User: The target is a nuclear receptor ligand-binding domain protein from Steinernema. Where does my 63-residue minibinder sit on it?

Target: MEKATRTAVTITIRADVPLIIEMLRTSFPPYYNFSSEQRSIYFRNFIGHFFVVDPAYRTSLLFPDENDQRYTMQCEQLYFCIDDMADYYREDSHVDVDEAVRMFSPMFQMIRAHLKEPMVNLGLTKPEMIAVLGLCLLADGKEGASEESAEQCAAARQILYRELFEECKANAGEENVSVRLGTIIGLVPSVMKLSTKFVSKLSIAKLFGIMEFDPKIYNLFPDTI

Starting binder: MSEEERAVEEFRRELREFYERFGPFAAALLFLVTHRRLRRKGILSSEEALEIYREVVEEMERR

A model of the two together, with the target as the first chain:
Amino acid sequence: MEKATRTAVTITIRADVPLIIEMLRTSFPPYYNFSSEQRSIYFRNFIGHFFVVDPAYRTSLLFPDENDQRYTMQCEQLYFCIDDMADYYREDSHVDVDEAVRMFSPMFQMIRAHLKEPMVNLGLTKPEMIAVLGLCLLADGKEGASEESAEQCAAARQILYRELFEECKANAGEENVSVRLGTIIGLVPSVMKLSTKFVSKLSIAKLFGIMEFDPKIYNLFPDTI
Amino acid sequence: MSEEERAVEEFRRELREFYERFGPFAAALLFLVTHRRLRRKGILSSEEALEIYREVVEEMERR
């Protein structure tokens, strides 16, 4: 493993985004049946959830100790230390490092405390993590979502809940399945809250010139300011 | 079989398993989560990984 830079992480995200778009567009019911407008609404909402859940889960596997400040980004080979985030910006020539650290170190401490630590405590399995991502994508209440799209997502969520229940039963046994299921489902609102805060911080950082952003990445996220 | 070939076969196997147990939705999300490990190691390009995913989906849908 090697220490991440924001440049290396940005390159990885740029490579992932077209694949996420392609998979959702071609292989993901009900999403591939949506209008172009509805697909954009669901994708822009999901992309922030994906980039919060996936790194938190990998960190839960690689750095399970609650005192470990190491956090994995986008792949198993890159990490940074939340308590030494200035190093993460070492290759950036257009960043206010002190302000960036002040903004984002607490953000990652929140993600670690409210998502990564619960994942460790659960011993969250890969199928269960995949279900969390699915529930984020299919979640009700998305701004601009049509009634038709929401109904299709509701039907898909029913299937996903049944499959998650069976996985939880396999992992916790019959007596504990309901508690495990409820705990895992409870991660979904945590992901949404954390993702919204993260995107808001990115918007503020851009607005005040704290760092430069790749337009292809920045414009993917919904405007939450 | 080389370590790289073994990793690719494990990727195929896991995709088949998720499709069979949990359906095409779970398999698509598994692809998104797992393919980039192989991409970062230089074992598969994005296009090669996507081709493998599509081969698995076609195989499973014929069953």

Reply: Its second helix lies across a hydrophobic patch including the target's Met23, Phe50 and Ile130, bordered by charged Asp16, Asp54, Arg58 and Lys126. The other two binder helices flank it. All structures and binding effects here are computed, and would take experiments to confirm.

User: How does E14P, F22I, A28L stack up against the start, our first reference?

Reply: Far behind in predicted binding. In the reference, Glu14 pairs with target Lys126, Phe22 rests on target Pro127 and Glu163, and Ala28 meets target Met23. The variant has no reliable placement. Proline may disrupt the first helix, but no replacement is tested alone.

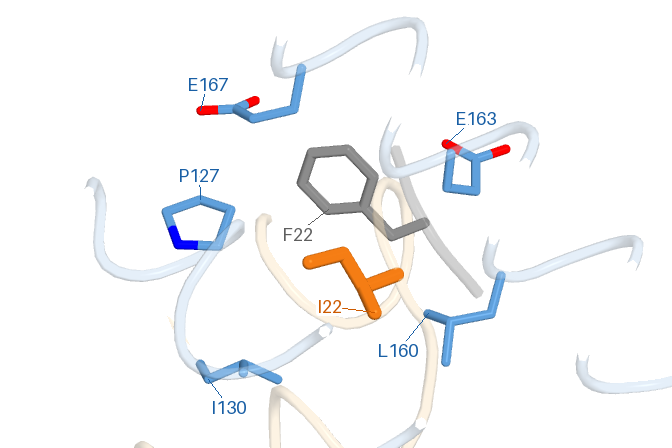
F22I near target Pro127 and Glu163, with the old side chain gray, the new one orange and target residues blue. Each close-up shows one of several predicted models, with close polar atoms joined by dashes; the text counts only contacts that most of the models share.

User: Would F25L, L30I, R40Y bind any differently?

Reply: Yes, much more strongly, by prediction. Leu25 keeps target Phe28 and trades Gly134, Leu138 and Leu160 for Leu137, while Ile30 retains the same partners. Tyr40 preserves arginine's packing against target Cys75 and Leu78, adding Gln77 and a hydrogen bond to Glu2. A ring may suit that loop. All three enter the reference.

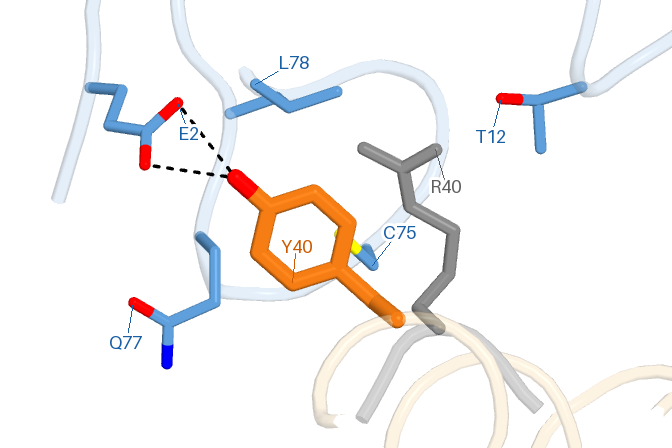
R40Y beside target Glu2, Cys75, Gln77 and Leu78.

User: Is L32M, R36K, L50N a gain, a loss or neutral?

Reply: A large predicted loss. Lys36 keeps the salt bridges to target Asp16 and Asp54 but lacks arginine's hydrogen bonds to Gln74, so charge alone may not suffice. Met32 exchanges target Leu19 for Phe46, and Asn50 moves from target Glu22 to Leu19.

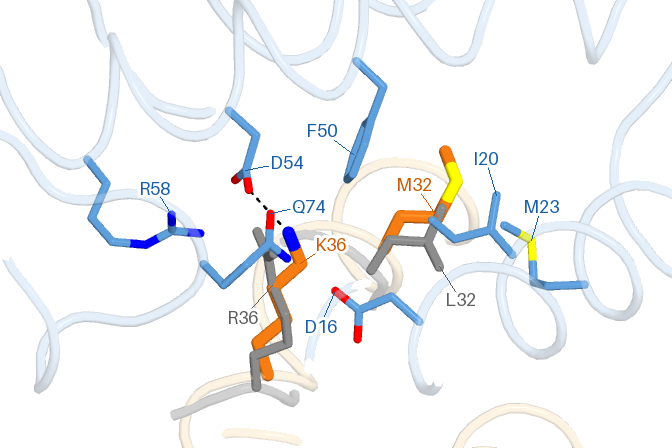
R36K and L32M among target Asp16, Phe50, Asp54 and Gln74.

User: How does A28I, L29Y, R36F compare?

Reply: It is predicted to fall far behind, with no dependable binding position. Phenylalanine cannot reproduce Arg36's salt bridges. Ala28 sits against target Met23, and Leu29 against target Phe46 and Ile130, so larger side chains might also crowd the interface.

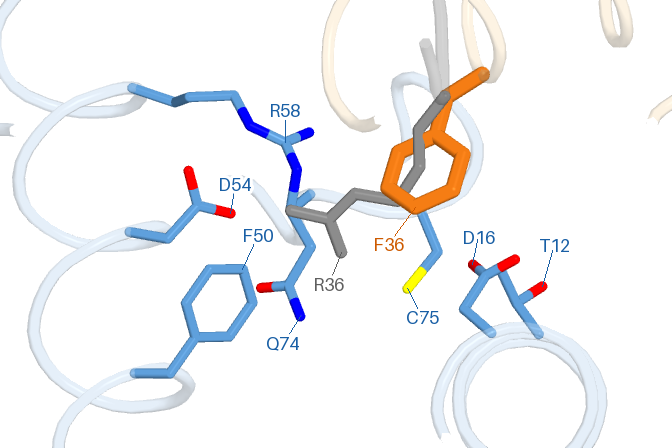
R36F near target Asp16, Asp54 and Arg58.

User: Would A28G, T34E, L50I change binding?

Reply: Yes, it is modelled as stronger, and this becomes the reference. Thr34 only grazes target Lys126, whereas the longer, negative Glu34 forms a salt bridge with it. Ile50 adds target Leu19 to its Glu22 contact, while Gly28 gives up most packing on target Met23. The new charge pair plausibly contributes.

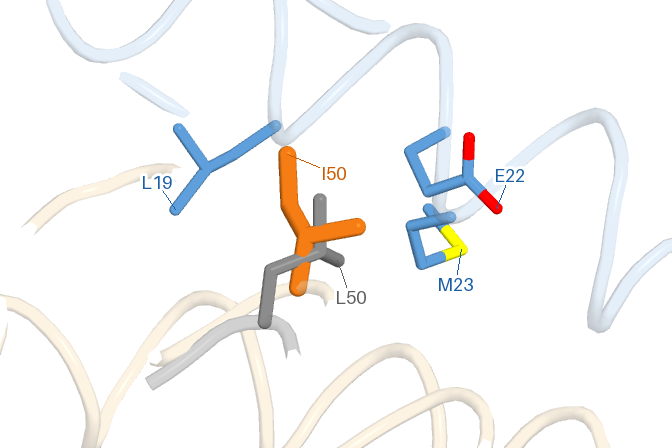
L50I beside target Leu19, Glu22 and Met23.

User: What label does F18A, R39Q, K41V get?

Reply: A computed loss. Ala18 is too short to cover target Lys126, Pro127 and Ile130 as phenylalanine does. Neutral Gln39 forfeits the salt bridge to target Asp16, and Val41 loses a faint touch on target Gln77. Either of the first two could explain the result.

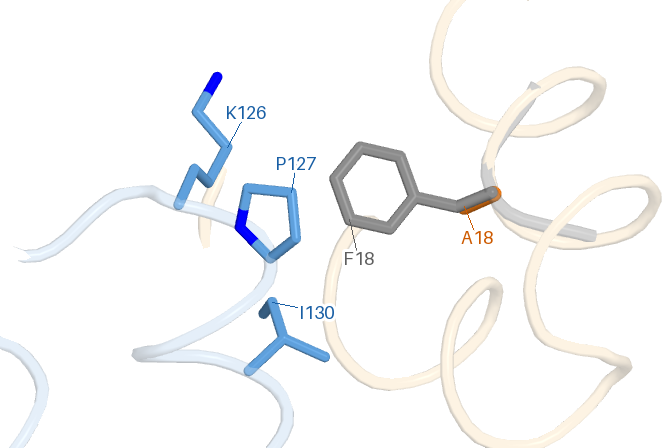
F18A facing target Lys126, Pro127 and Ile130.

User: Where does F18Y, A27N, H35G stand against the reference?

Reply: Ahead in predicted binding, so all three carry forward. Tyr18 keeps a ring on target Pro127 and Ile130, though it leaves Lys126. Asn27 newly brushes target Ser27, and Gly35 sheds most of histidine's contact with target Leu19. Nearby, binder Gly28 gains a backbone hydrogen bond to target Ser27. The helix may settle better, but the replaced residues' own contacts don't explain the gain.

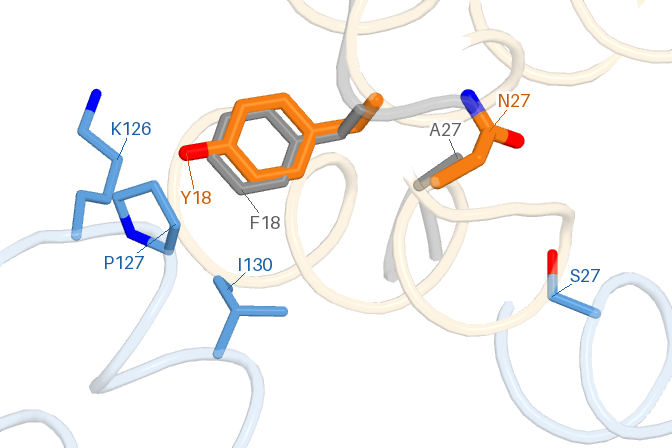
F18Y and A27N with target Ser27, Pro127 and Ile130.

User: Would R39Y, K41Y, I50V make a difference?

Reply: Yes, weaker binding is expected. Tyr39 still meets target Ala15 but loses arginine's bridge to Asp16 and hydrogen bonds to the Thr12 and Ala15 backbone. Tyr41 swaps a salt bridge with target Glu76 for a hydrogen bond and wider loop packing. Val50 loses target Leu19. This acidic edge seems to prefer positive partners.

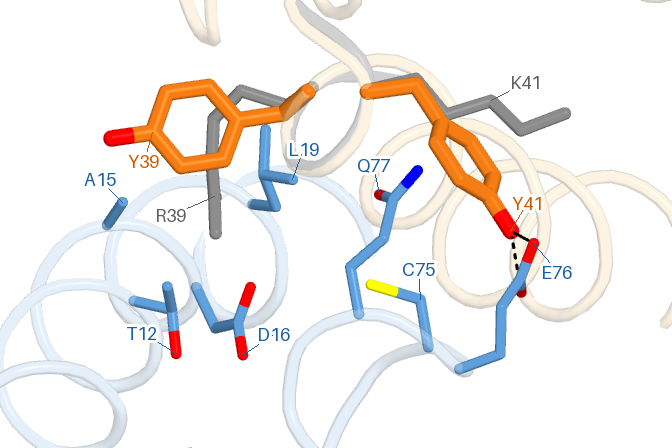
R39Y and K41Y near target Ala15, Asp16 and Glu76.

User: Gain, loss or neutral for F22T, V33M, E34R?

Reply: A heavy loss in the prediction, and the binder shifts. Arg34 loses glutamate's bridges to target Arg58 and Lys126, which probably repel it. Thr22 loses the ring's contact with target Pro127, and Met33 leaves target Met129 and Ile130 for Lys126. Binder Glu14 and Tyr18 also lose their partners.

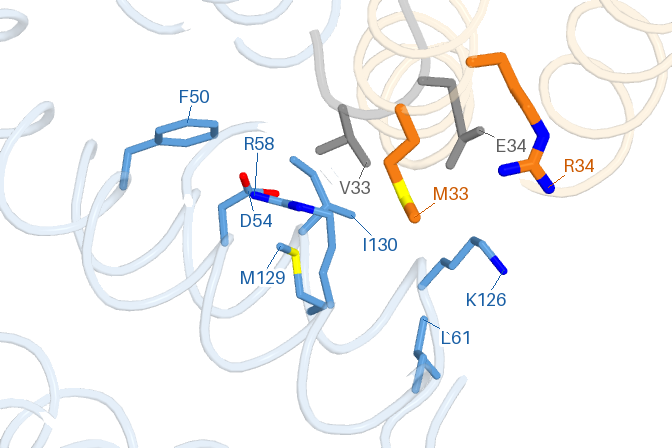
V33M and E34R among target Arg58, Lys126, Met129 and Ile130.

User: How does Y18W, A26S, R54K stack up?

Reply: Far behind, as modelled. Lys54 drops arginine's salt bridge to target Glu22. Trp18 adds packing on target Lys126, but binder Glu14 loses its bridge to that lysine, perhaps because of the bulkier ring. Ser26, like alanine, makes only glancing contact. The binder's backbone hydrogen bonds to target Ser27 also disappear.

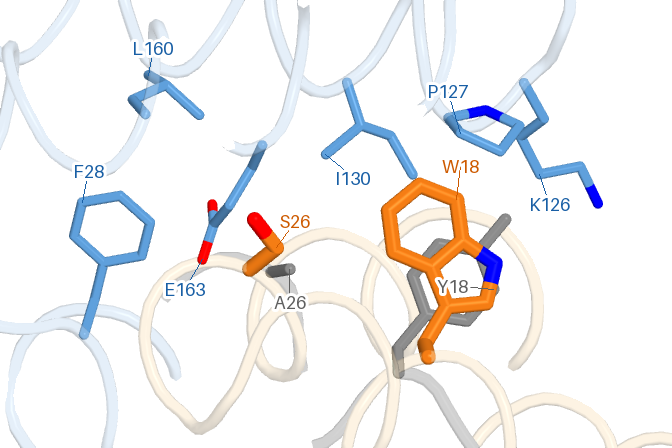
Y18W and A26S near target Lys126, Ile130 and Glu163.

User: Would E34D, R37Q, Y40T bind differently?

Reply: No, predicted binding is essentially unchanged, and the reference stays. Asp34 holds target Lys126 but not Arg58. Gln37 loses the bridge to target Glu76, yet removes a positive charge beside Arg58 and bonds to Gln74's backbone. Thr40 keeps only target Cys75, where tyrosine also reaches Thr12, Asp16 and Gln74. These effects may cancel.

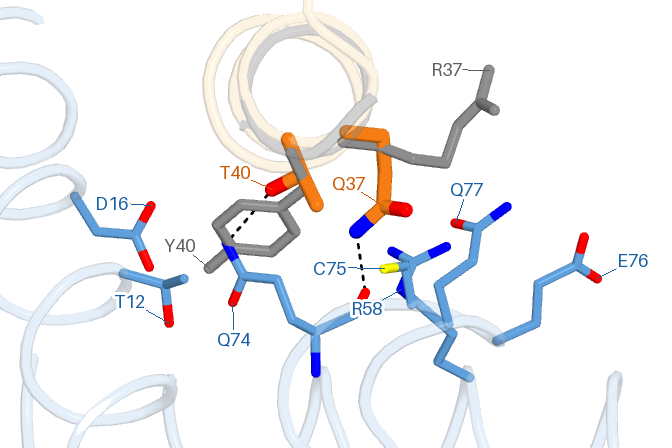
Y40T and R37Q beside target Arg58, Gln74, Cys75 and Glu76.

User: How would you label L29D, R36D, I50V?

Reply: A large computed loss, with no trustworthy placement. Leu29 normally nestles among target Met23, Phe46, Ile130 and Leu133, where burying a charge should be costly. Asp36 would face the target's negative Asp16 and Asp54, and Val50 shortens a side chain resting on target Leu19 and Glu22.

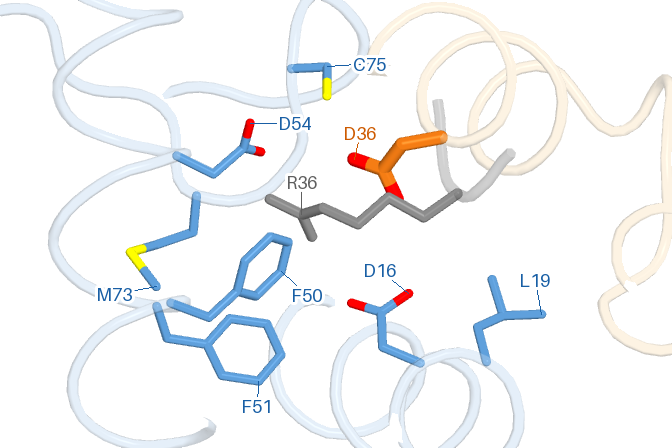
R36D, with the variant overlaid on the reference's pose, near target Asp16, Phe50 and Asp54.

User: How does Y18L, L25F, Y40F fare against the reference?

Reply: It trails badly in predicted binding. Leu18 loses target Pro127 and Ile130. Phe40 stays on the target's loop but, lacking a hydroxyl, cannot hydrogen-bond to Asp16. Phe25 spreads from target Leu138 onto Phe28, Gly134 and Leu137, though that extra packing does not rescue this round.

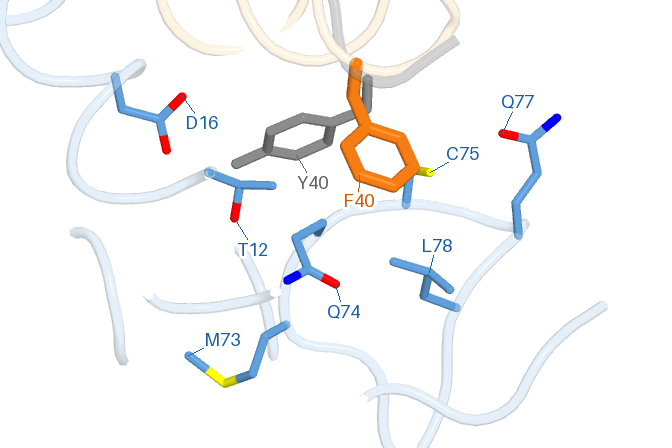
Y40F beside target Asp16, Gln74, Cys75 and Leu78.

User: Would L29A, E34L, Y40S alter binding?

Reply: Yes, it is expected to be much weaker. Ala29 retains only target Ile130, probably leaving a hydrophobic gap. Leu34 loses the bridges to target Arg58 and Lys126, and Ser40 merely skims target Gln77. Since a small residue at binder position 40 is tolerated in the Y40T round, the other two replacements are likelier causes.

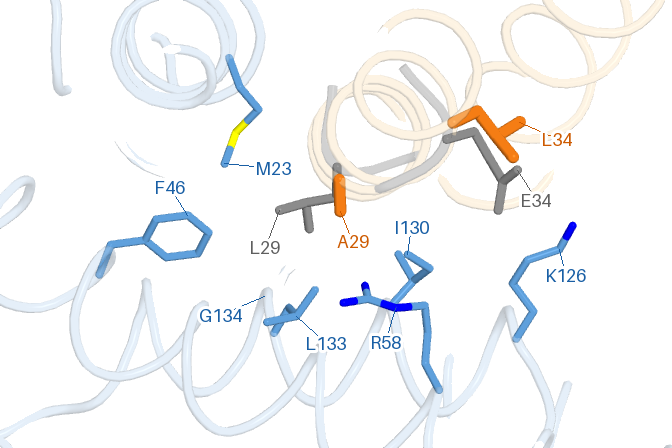
L29A and E34L among target Phe46, Arg58, Lys126 and Ile130.

User: Is R36D, Y40R, S46D a gain, a loss or neutral?

Reply: A predicted loss. Asp36 turns attraction to target Asp16 and Asp54 into repulsion, although it pairs with Arg58. Arg40 forms a salt bridge to target Asp16 in place of tyrosine's hydrogen bond, possibly softening the damage. Asp46 rests on target Leu19, which serine hardly reaches.

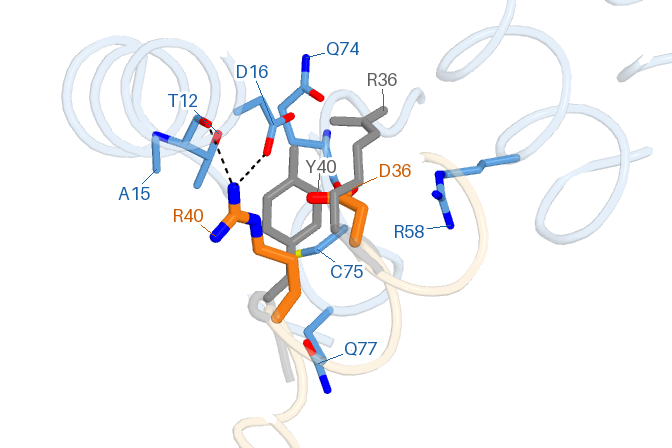
Y40R and R36D near target Thr12, Asp16 and Arg58.

User: Which design comes out best?

Reply: The reference from round seven, predicted to bind far better than the start, with a confidently modelled interface. It carries F18Y, F25L, A27N, A28G, L30I, T34E, H35G, R40Y and L50I.

Final binder: MSEEERAVEEFRRELREYYERFGPLANGLIFLVEGRRLRYKGILSSEEAIEIYREVVEEMERR

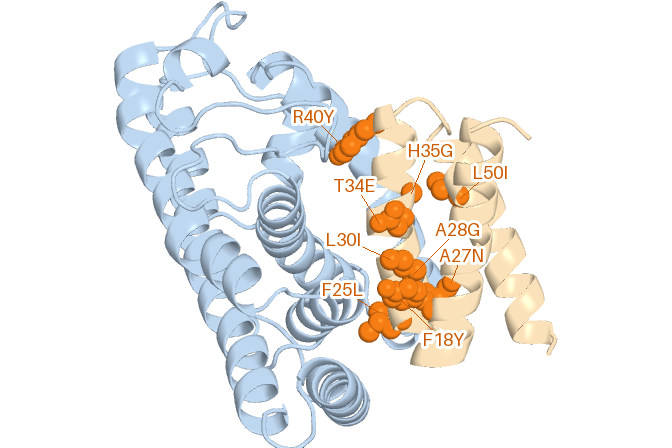
The final complex, with the target pale blue, the binder pale orange and side chains that differ from the start as orange spheres.

User: What does this target want from a binder?

Reply: Replacements come in groups, so individual preferences are inferred. The predictions favor a hydrophobic center, with binder Leu29, Leu32 and Val33 covering the target's Met23, Phe46, Phe50 and Ile130. Beside it, they favor phenylalanine or tyrosine at binder position 18, leucine at 25, a tiny residue at 28 and isoleucine at 50.

Around that center, they favor complementary charges: Arg36 and Arg39 toward the target's Asp16 region, an acid at 34 toward target Lys126, and Arg54 toward target Glu22. Tyr40 suits the target's Cys75 loop, though it appears replaceable. They disfavor shrinking, charging or enlarging binder Leu29, replacing Arg36, removing the acid at 34, and adding bulk at 28.